Side chains at the interface of a minibinder and an Amycolatopsis protein

Our target was a pyridoxamine 5'-phosphate oxidase family protein from Amycolatopsis, with this sequence: MKPHRPRELTREEALRCLASVRVGRLVYTHQALPAIRPVHHVVDDGEVLIRGHAGSALLPALDTVVAYEADSVSGDDRIGWSVTVTGVARRLDGTDLGERLRQWANGDAGYVIWIHPELVTGFGAAEENGTA

The site lay mostly on strands. There the target offered nonpolar residues such as V27, P34, I36 and V65, alongside polar T29 and charged R25 and E69, with A32 in a loop.

We began with a minibinder of 65 residues: MTKEELLELFKYKRNKHLIKAAVPVIKLNMNSPKVSEEVRKKYKEQLEEIKEFFKKYYGEDDLDF

The two are predicted to dock like this:
């Protein structure tokens, strides 16, 4: 095995990597076509929480199977790690949110998309690429 | 996704894992009992387009779609 090879991350490692960034890409289906949207997230107690967009763009993802992917990139195509979680996207809104999440999601008018990570995969980059 | 959106994704090798994650999402959702046969056909067309783009832009021909 060569030093600094990418390896499969454990669930815990992958979720820590996911928690270390604030933006990822939600993969869902809309009107018979796949859609991929950049979104803001946090990881809270092992759960992925995505800030709802204003408008209706993310609503078709609710109650469907989605994937959520984030990676580390250092200004070009170098990848430190890549993490994907798969699960059903559920809506959380003002009555189900703590105060901090409510603020983050634009108060009572906002919503949060909750994904319990049913499947978690991740790959880490070799250290020689300056894993970020 | 439109063809233009797919082309943008395939420009970067880093998107390979993201696109691979999209395949099971499409498959699971297309097999939902809520999906009409016409909608299922559109999902199948999208999967074939993704397969063709993997071959064309990543050189991969053996994908488990």
């Amino acid at each position: 095995m060569k030093p600094h090879r990418p390896r499969e991350l454990t669930r815990e490692e992958a979720l820590r990597c996911l928690a270390s960034v604030r933006v990822g890409r939600l993969v869902y289906t809309h009107q018979a076509l796949p859609a991929i949207r950049p979104v803001h997230h946090v990881v809270d107690d092992g759960e992925v929480l995505i800030r709802g967009h204003a408008g209706s763009a993310l609503l078709p993802a609710l109650d469907t199977v989605v994937a959520y992917e984030a990676d580390s990139v250092s200004g070009d195509d170098r990848i430190g790690w890549s993490v994907t979680v798969t699960g059903v996207a559920r809506r959380l809104d003002g009555t189900d949110l703590g105060e901090r999440l409510r603020q983050w999601a634009n108060g009572d008018a906002g919503y949060v998309i909750w994904i319990h990570p049913e499947l978690v995969t991740g790959f880490g980059a070799a250290e020689e690429n300056g894993t970020a | 996704m439109t063809k233009e959106e797919l082309l943008e994704l395939f420009k970067y090798k880093r998107n390979k894992h993201l696109i691979k994650a999209a395949v099971p999402v499409i498959k699971l959702n297309m097999n939902s009992p809520k999906v009409s046969e016409e909608v299922r056909k559109k999902y199948k067309e999208q999967l074939e387009e993704i397969k063709e783009f993997f071959k064309k832009y990543y050189g991969e021909d053996d994908l488990d779609f």

All the structures and outcomes here came from a model's predictions, and none from an experiment. A script made each candidate by replacing residues in the best design so far, which I will call the incumbent.

The first candidate carried M1Y+H17T+Q46D, at the binder's N terminus and in helices 2 and 3. The starting design had no reliable placement on the target, so the old residues had no contacts to assign. Introducing these replacements decreased the predicted affinity. The placement stayed uncertain, leaving no structural explanation.

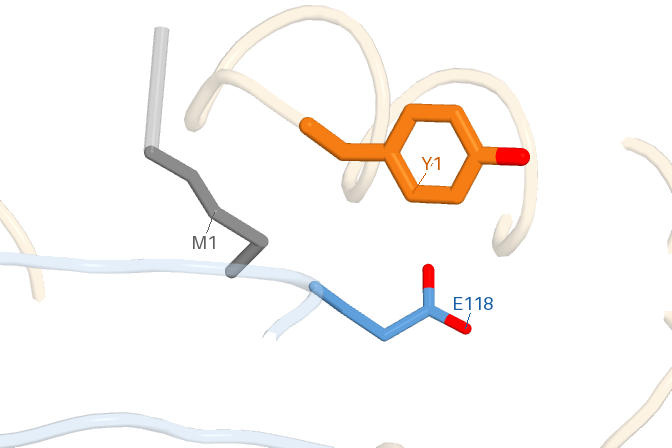
M1Y near target E118, with the old side chain in gray, the new one in orange and the target in blue. Each close-up shows one of several predicted models, with close polar atoms joined by dashes; only those that persist from model to model count as bonds in the text.

Next came V25F in helix 2, again with no known partners for the old residue. What it produced was weaker predicted binding. Phenylalanine is much bulkier than valine, but without a dependable pose we could not tell whether crowding was responsible.

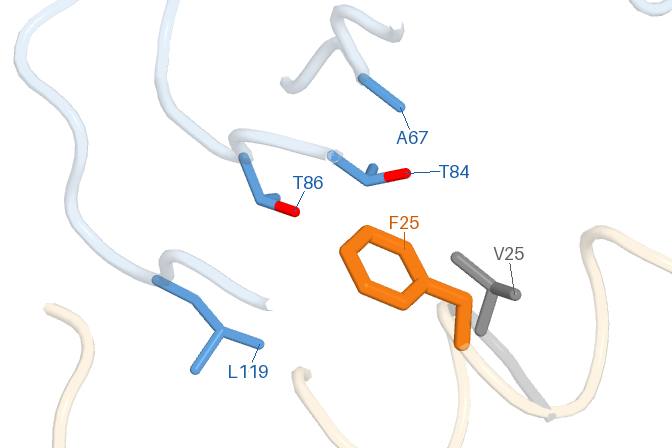
V25F with target A67, T84, T86 and L119.

L9H+H17F+L28I changed helices 1 and 2 of the same unplaced design. Computed against the incumbent, the outcome was negative for binding. No trustworthy contacts emerged, and none of the replacements could be blamed individually.

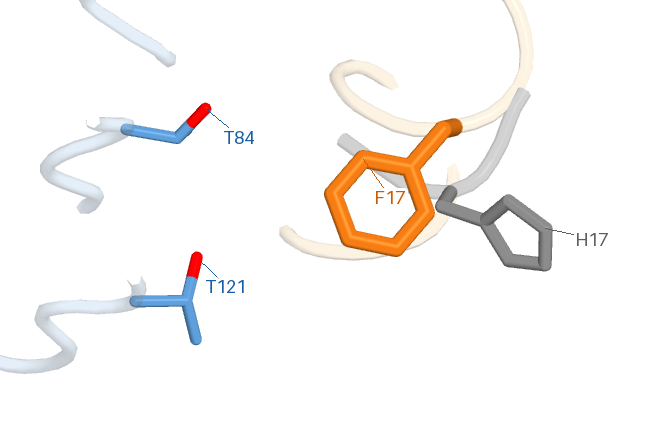
H17F with target T84 and T121.

V39D put an acidic side chain in helix 3, in place of a valine with no assignable contacts. It left the binder's predicted hold on the target tighter, and this candidate became the incumbent. The model now placed the binder with confidence, and D39 rested against target A32. That contact hardly explained the gain, since alanine offers no charge to pair with. Perhaps a more polar surface discouraged competing arrangements.

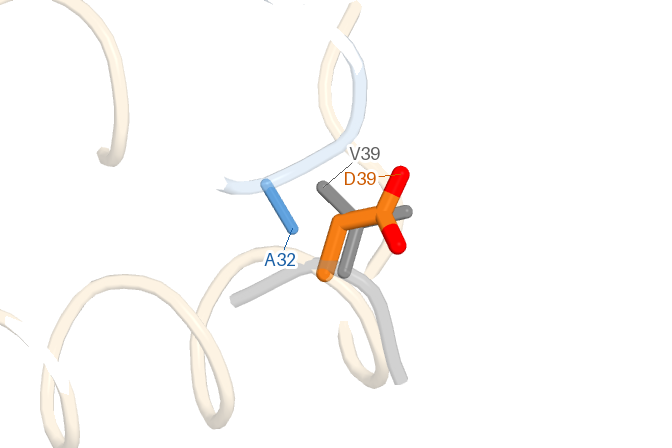
V39D beside target A32.

With D39 carried forward, D61E lengthened an acidic loop residue that had no lasting contact with the target. Introducing it left the modelled affinity about unchanged, and the incumbent stayed. Glutamate found no steady partner either, as we might expect when the same charge is kept away from the interface.

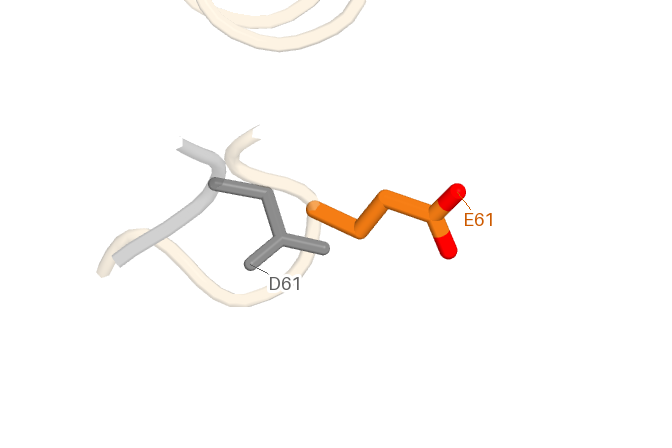
D61E, with no target residue near enough to draw.

I26N replaced a helix 2 isoleucine that lay against target P34. What it produced was far weaker predicted binding, and the pose became uncertain. Proline's ring presents a nonpolar surface, which isoleucine probably covered better than a small amide needing hydrogen bond partners.

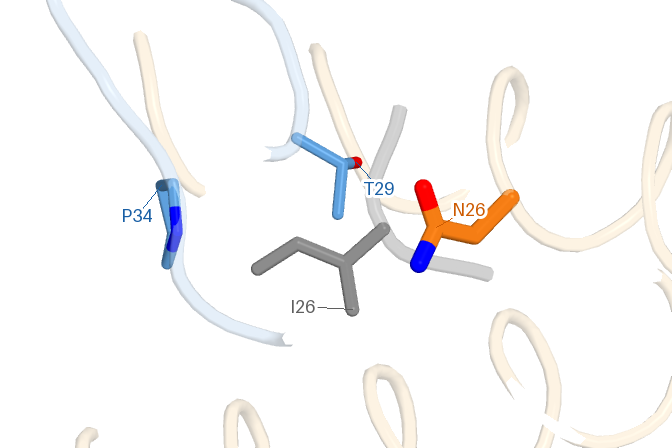
I26N with target T29 and P34.

L18Y, also in helix 2, changed a leucine nestled against target R25 and I36. The computed outcome, relative to the incumbent, was strongly negative for binding. The model could no longer settle on a placement. My inference is that the rigid tyrosine ring needed more room than this spot allowed.

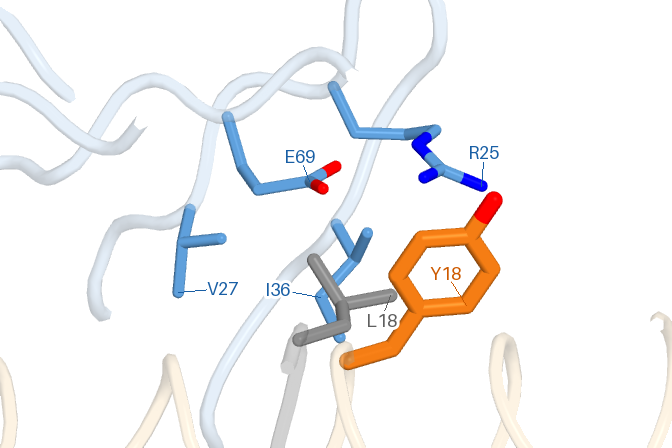
L18Y overlaid on the earlier pose, with target R25, V27, I36 and E69.

L18K exchanged that same leucine, the neighbour of target R25 and I36, for lysine. It left the predicted hold far looser, with no reliable new contacts. Although target E69 was nearby, a positive charge probably sat poorly beside an arginine and a nonpolar isoleucine.

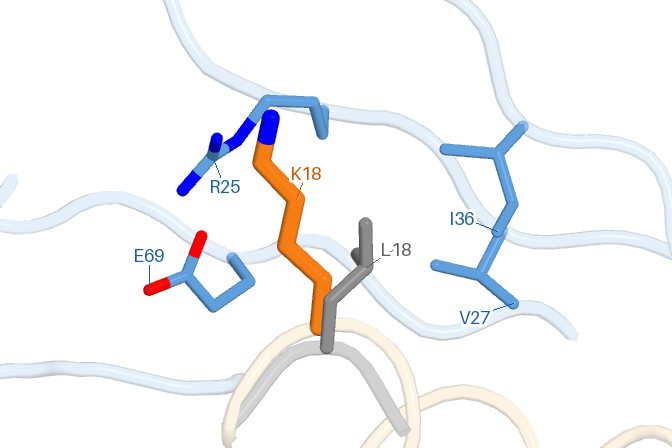
L18K overlaid on the earlier pose, with target R25, V27, I36 and E69.

N15D altered a helix 2 asparagine that was hydrogen bonded to target R25. Introducing it sharply decreased the predicted affinity, and the binder lost its defined placement. You might have expected a salt bridge between aspartate and arginine, and the contacts did not explain the loss. Opposite charges alone were evidently no guarantee.

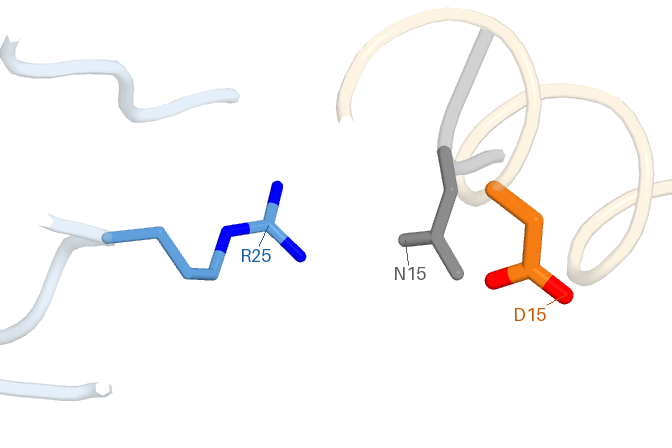
N15D overlaid on the earlier pose, with target R25.

L6V+A21I+K42Q spanned all three helices. Binder L6 had leaned on target P34 and I36, A21 had grazed target A67 and T84, and K42 had met target A32. What the combination produced was much weaker modelled binding, without a dependable pose. Lost packing at 6 or 42, or crowding at 21, could each have contributed.

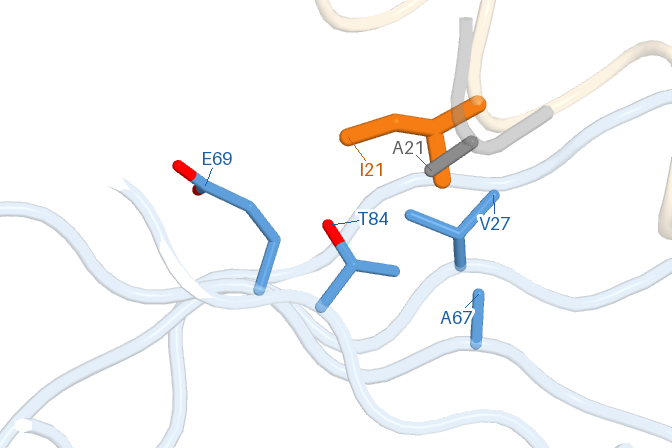
A21I with target V27, A67, E69 and T84.

V35A trimmed a binder loop residue that made no consistent target contact. Computed against the incumbent, the result was negative for binding, and the placement became doubtful. No direct contact accounted for this, though the loop may have helped position helices 2 and 3.

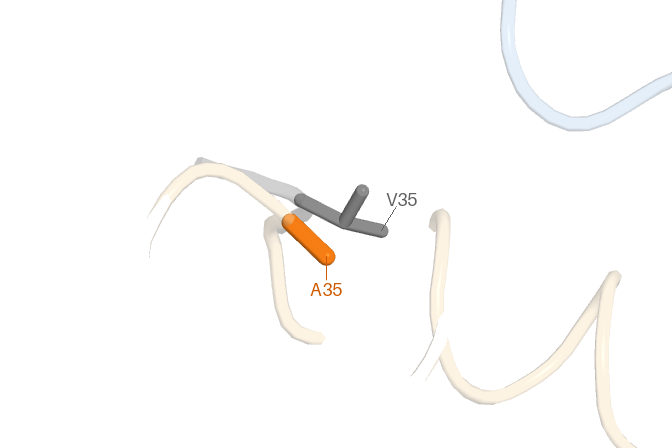
V35A, with no target residue near enough to draw.

L18A cut the leucine touching target R25 and I36 back to a methyl group. It left the predicted hold about as it was, and the incumbent kept its leucine. A18 still reached R25, but no longer I36. Binder L6 lost target P34 and I36, and binder F10 lost I36, while binder M1 and Q46 picked up P34. Apparently the interface could adjust to a smaller residue here more readily than to a ring or a charge.

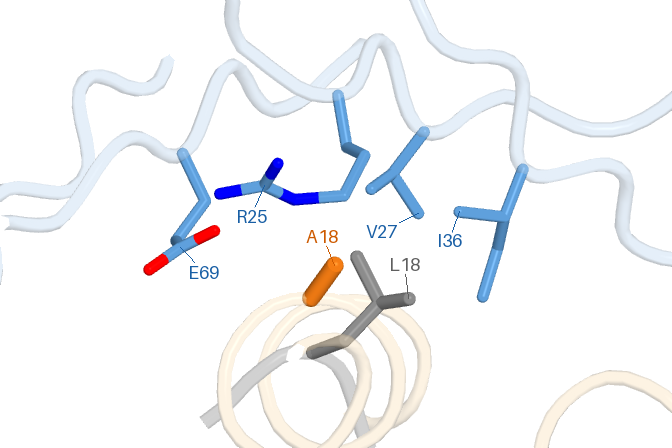
L18A with target R25, V27, I36 and E69.

L28E changed a helix 2 leucine resting on target V65. Introducing it decreased the computed affinity and left the pose unresolved. A valine cannot compensate a carboxylate for losing its surrounding water, which was the likely difficulty.

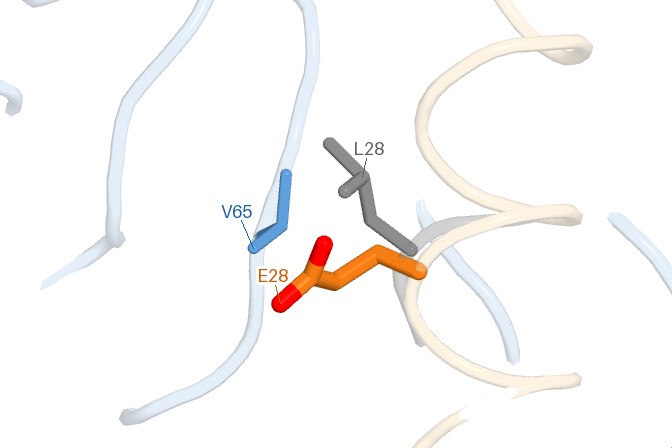
L28E overlaid on the earlier pose, with target V65.

H17P replaced a histidine, early in helix 2, that only brushed target E69, I79 and S82. What it produced was tighter predicted binding, and it joined D39 in the incumbent. P17 packed against target E69. Proline often disrupts helices but is better tolerated near their beginnings, and here it may have steadied the backbone or allowed a closer approach.

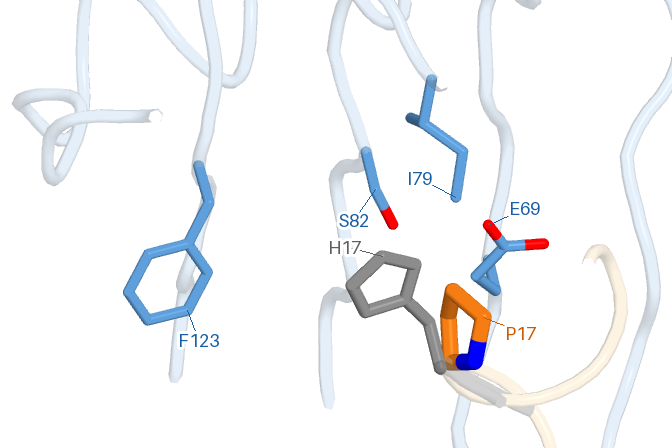
H17P with target E69, I79, S82 and F123.

Then came R14H+L28I+Y58F. In helix 2, R14 had touched target V73 and L28 target V65, while Y58 in helix 3 had no regular target partner. The computed outcome was positive for binding, and all three replacements entered the incumbent. H14 now lay against target I79, I28 retained V65, and F58 stayed out of the interface. Binder M1 and Q46 gained packing with target P34, and M1 also formed a hydrogen bond with it, backbone to backbone. Meanwhile binder L6, F10 and P17 lost target P34, I36 and E69, respectively. A subtly altered fit may have helped, but no single replacement could claim the credit.

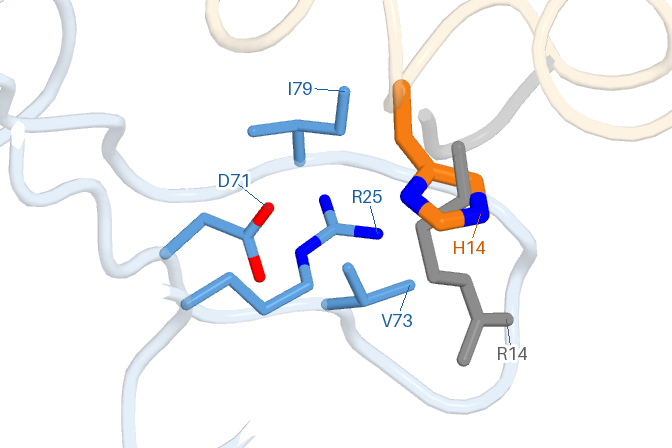
R14H with target R25, D71, V73 and I79.

I28E exchanged the newly installed isoleucine, which contacted target V65, for glutamate. It left the predicted hold much looser than the incumbent's, and no credible pose remained. Glutamate had now fared worse than both leucine and isoleucine, suggesting that V65 called for a nonpolar partner.

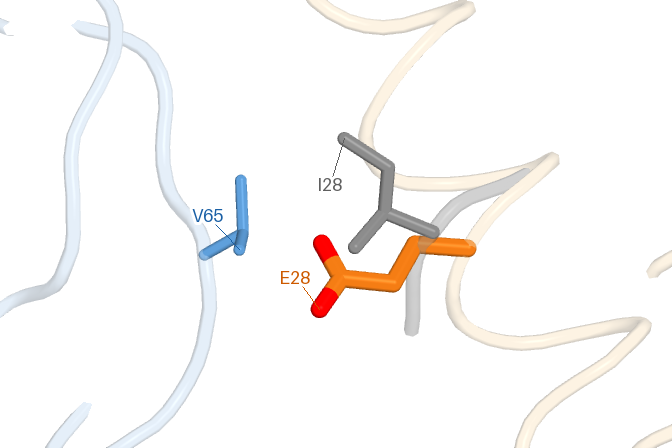
I28E overlaid on the earlier pose, with target V65.

V25A shortened a helix 2 valine seated against target Y28, V65, V66 and A67. Introducing it greatly decreased the predicted affinity. The binder shifted, leaving A25 only skimming target V65, T86, E118 and L119. Binder N29 lost its hydrogen bond and packing with target T29, and binder Y43 lost its hydrogen bond to the backbone of target A32. Valine probably held the helix in register. Phenylalanine had also scored worse here, hinting at a narrow size preference, although that was in the unplaced starting design.

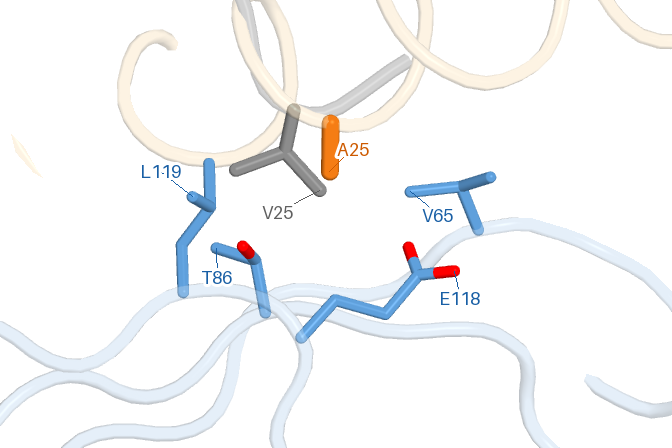
V25A, with the old binder overlaid on the new pose, near target V65, T86, E118 and L119.

A22V enlarged a helix 2 alanine that just reached target V27. What it produced was tighter predicted binding, and it was kept. V22 packed against target V27 and P34, plausibly filling nonpolar space that alanine had left open. Binder V25 also gained contact with target V27. Binder Q46 traded its packing with target P34 for a hydrogen bond to the backbone of target A32, and binder N29 stopped packing against target T29 while keeping its hydrogen bond.

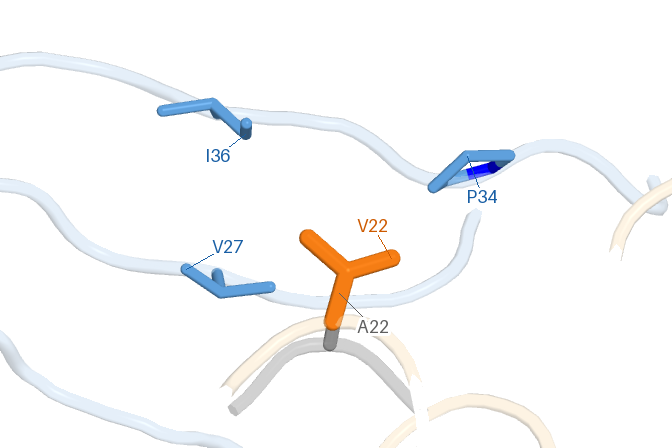
A22V with target V27, P34 and I36.

That candidate was the best overall, carrying R14H+H17P+A22V+L28I+V39D+Y58F. Its interface was confidently modelled, and its predicted binding was far better than the starting design's. Its sequence was: MTKEELLELFKYKHNKPLIKAVVPVIKINMNSPKVSEEDRKKYKEQLEEIKEFFKKYFGEDDLDF

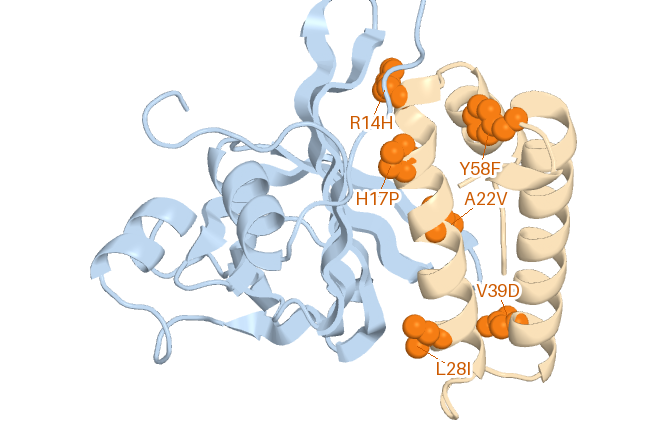
The final complex, with the target in pale blue, the binder in pale orange and side chains that differ from the start as orange spheres.

So what did this target want from a binder? The predictions favored a helix 2 face of modestly sized nonpolar side chains. Binder V22 met target V27 and P34, V25 met target V27, Y28, V66 and A67, I26 covered target P34, and I28 covered target V65. Binder L18 lay against target R25, I36 and E69, at a position where alanine was also tolerated.

Around that face, the favored design made hydrogen bonds through neutral groups: binder N15 to target R25, binder N29 to target T29 and the V65 backbone, binder Y43 and Q46 to the target's A32 backbone, and the binder's M1 backbone to target P34. The predictions also preferred aspartate at 39, which sat with binder K42 against target A32, and proline at 17, which finally rested on target S82 and F123. Binder H14, I28 and F58 were supported only as a group.

What the predictions disfavored was lysine or tyrosine at 18, aspartate at 15, asparagine at 26, glutamate at 28, alanine or phenylalanine at 25, and trimming the loop valine at 35. Above all, they favored keeping the central face snug and uncharged.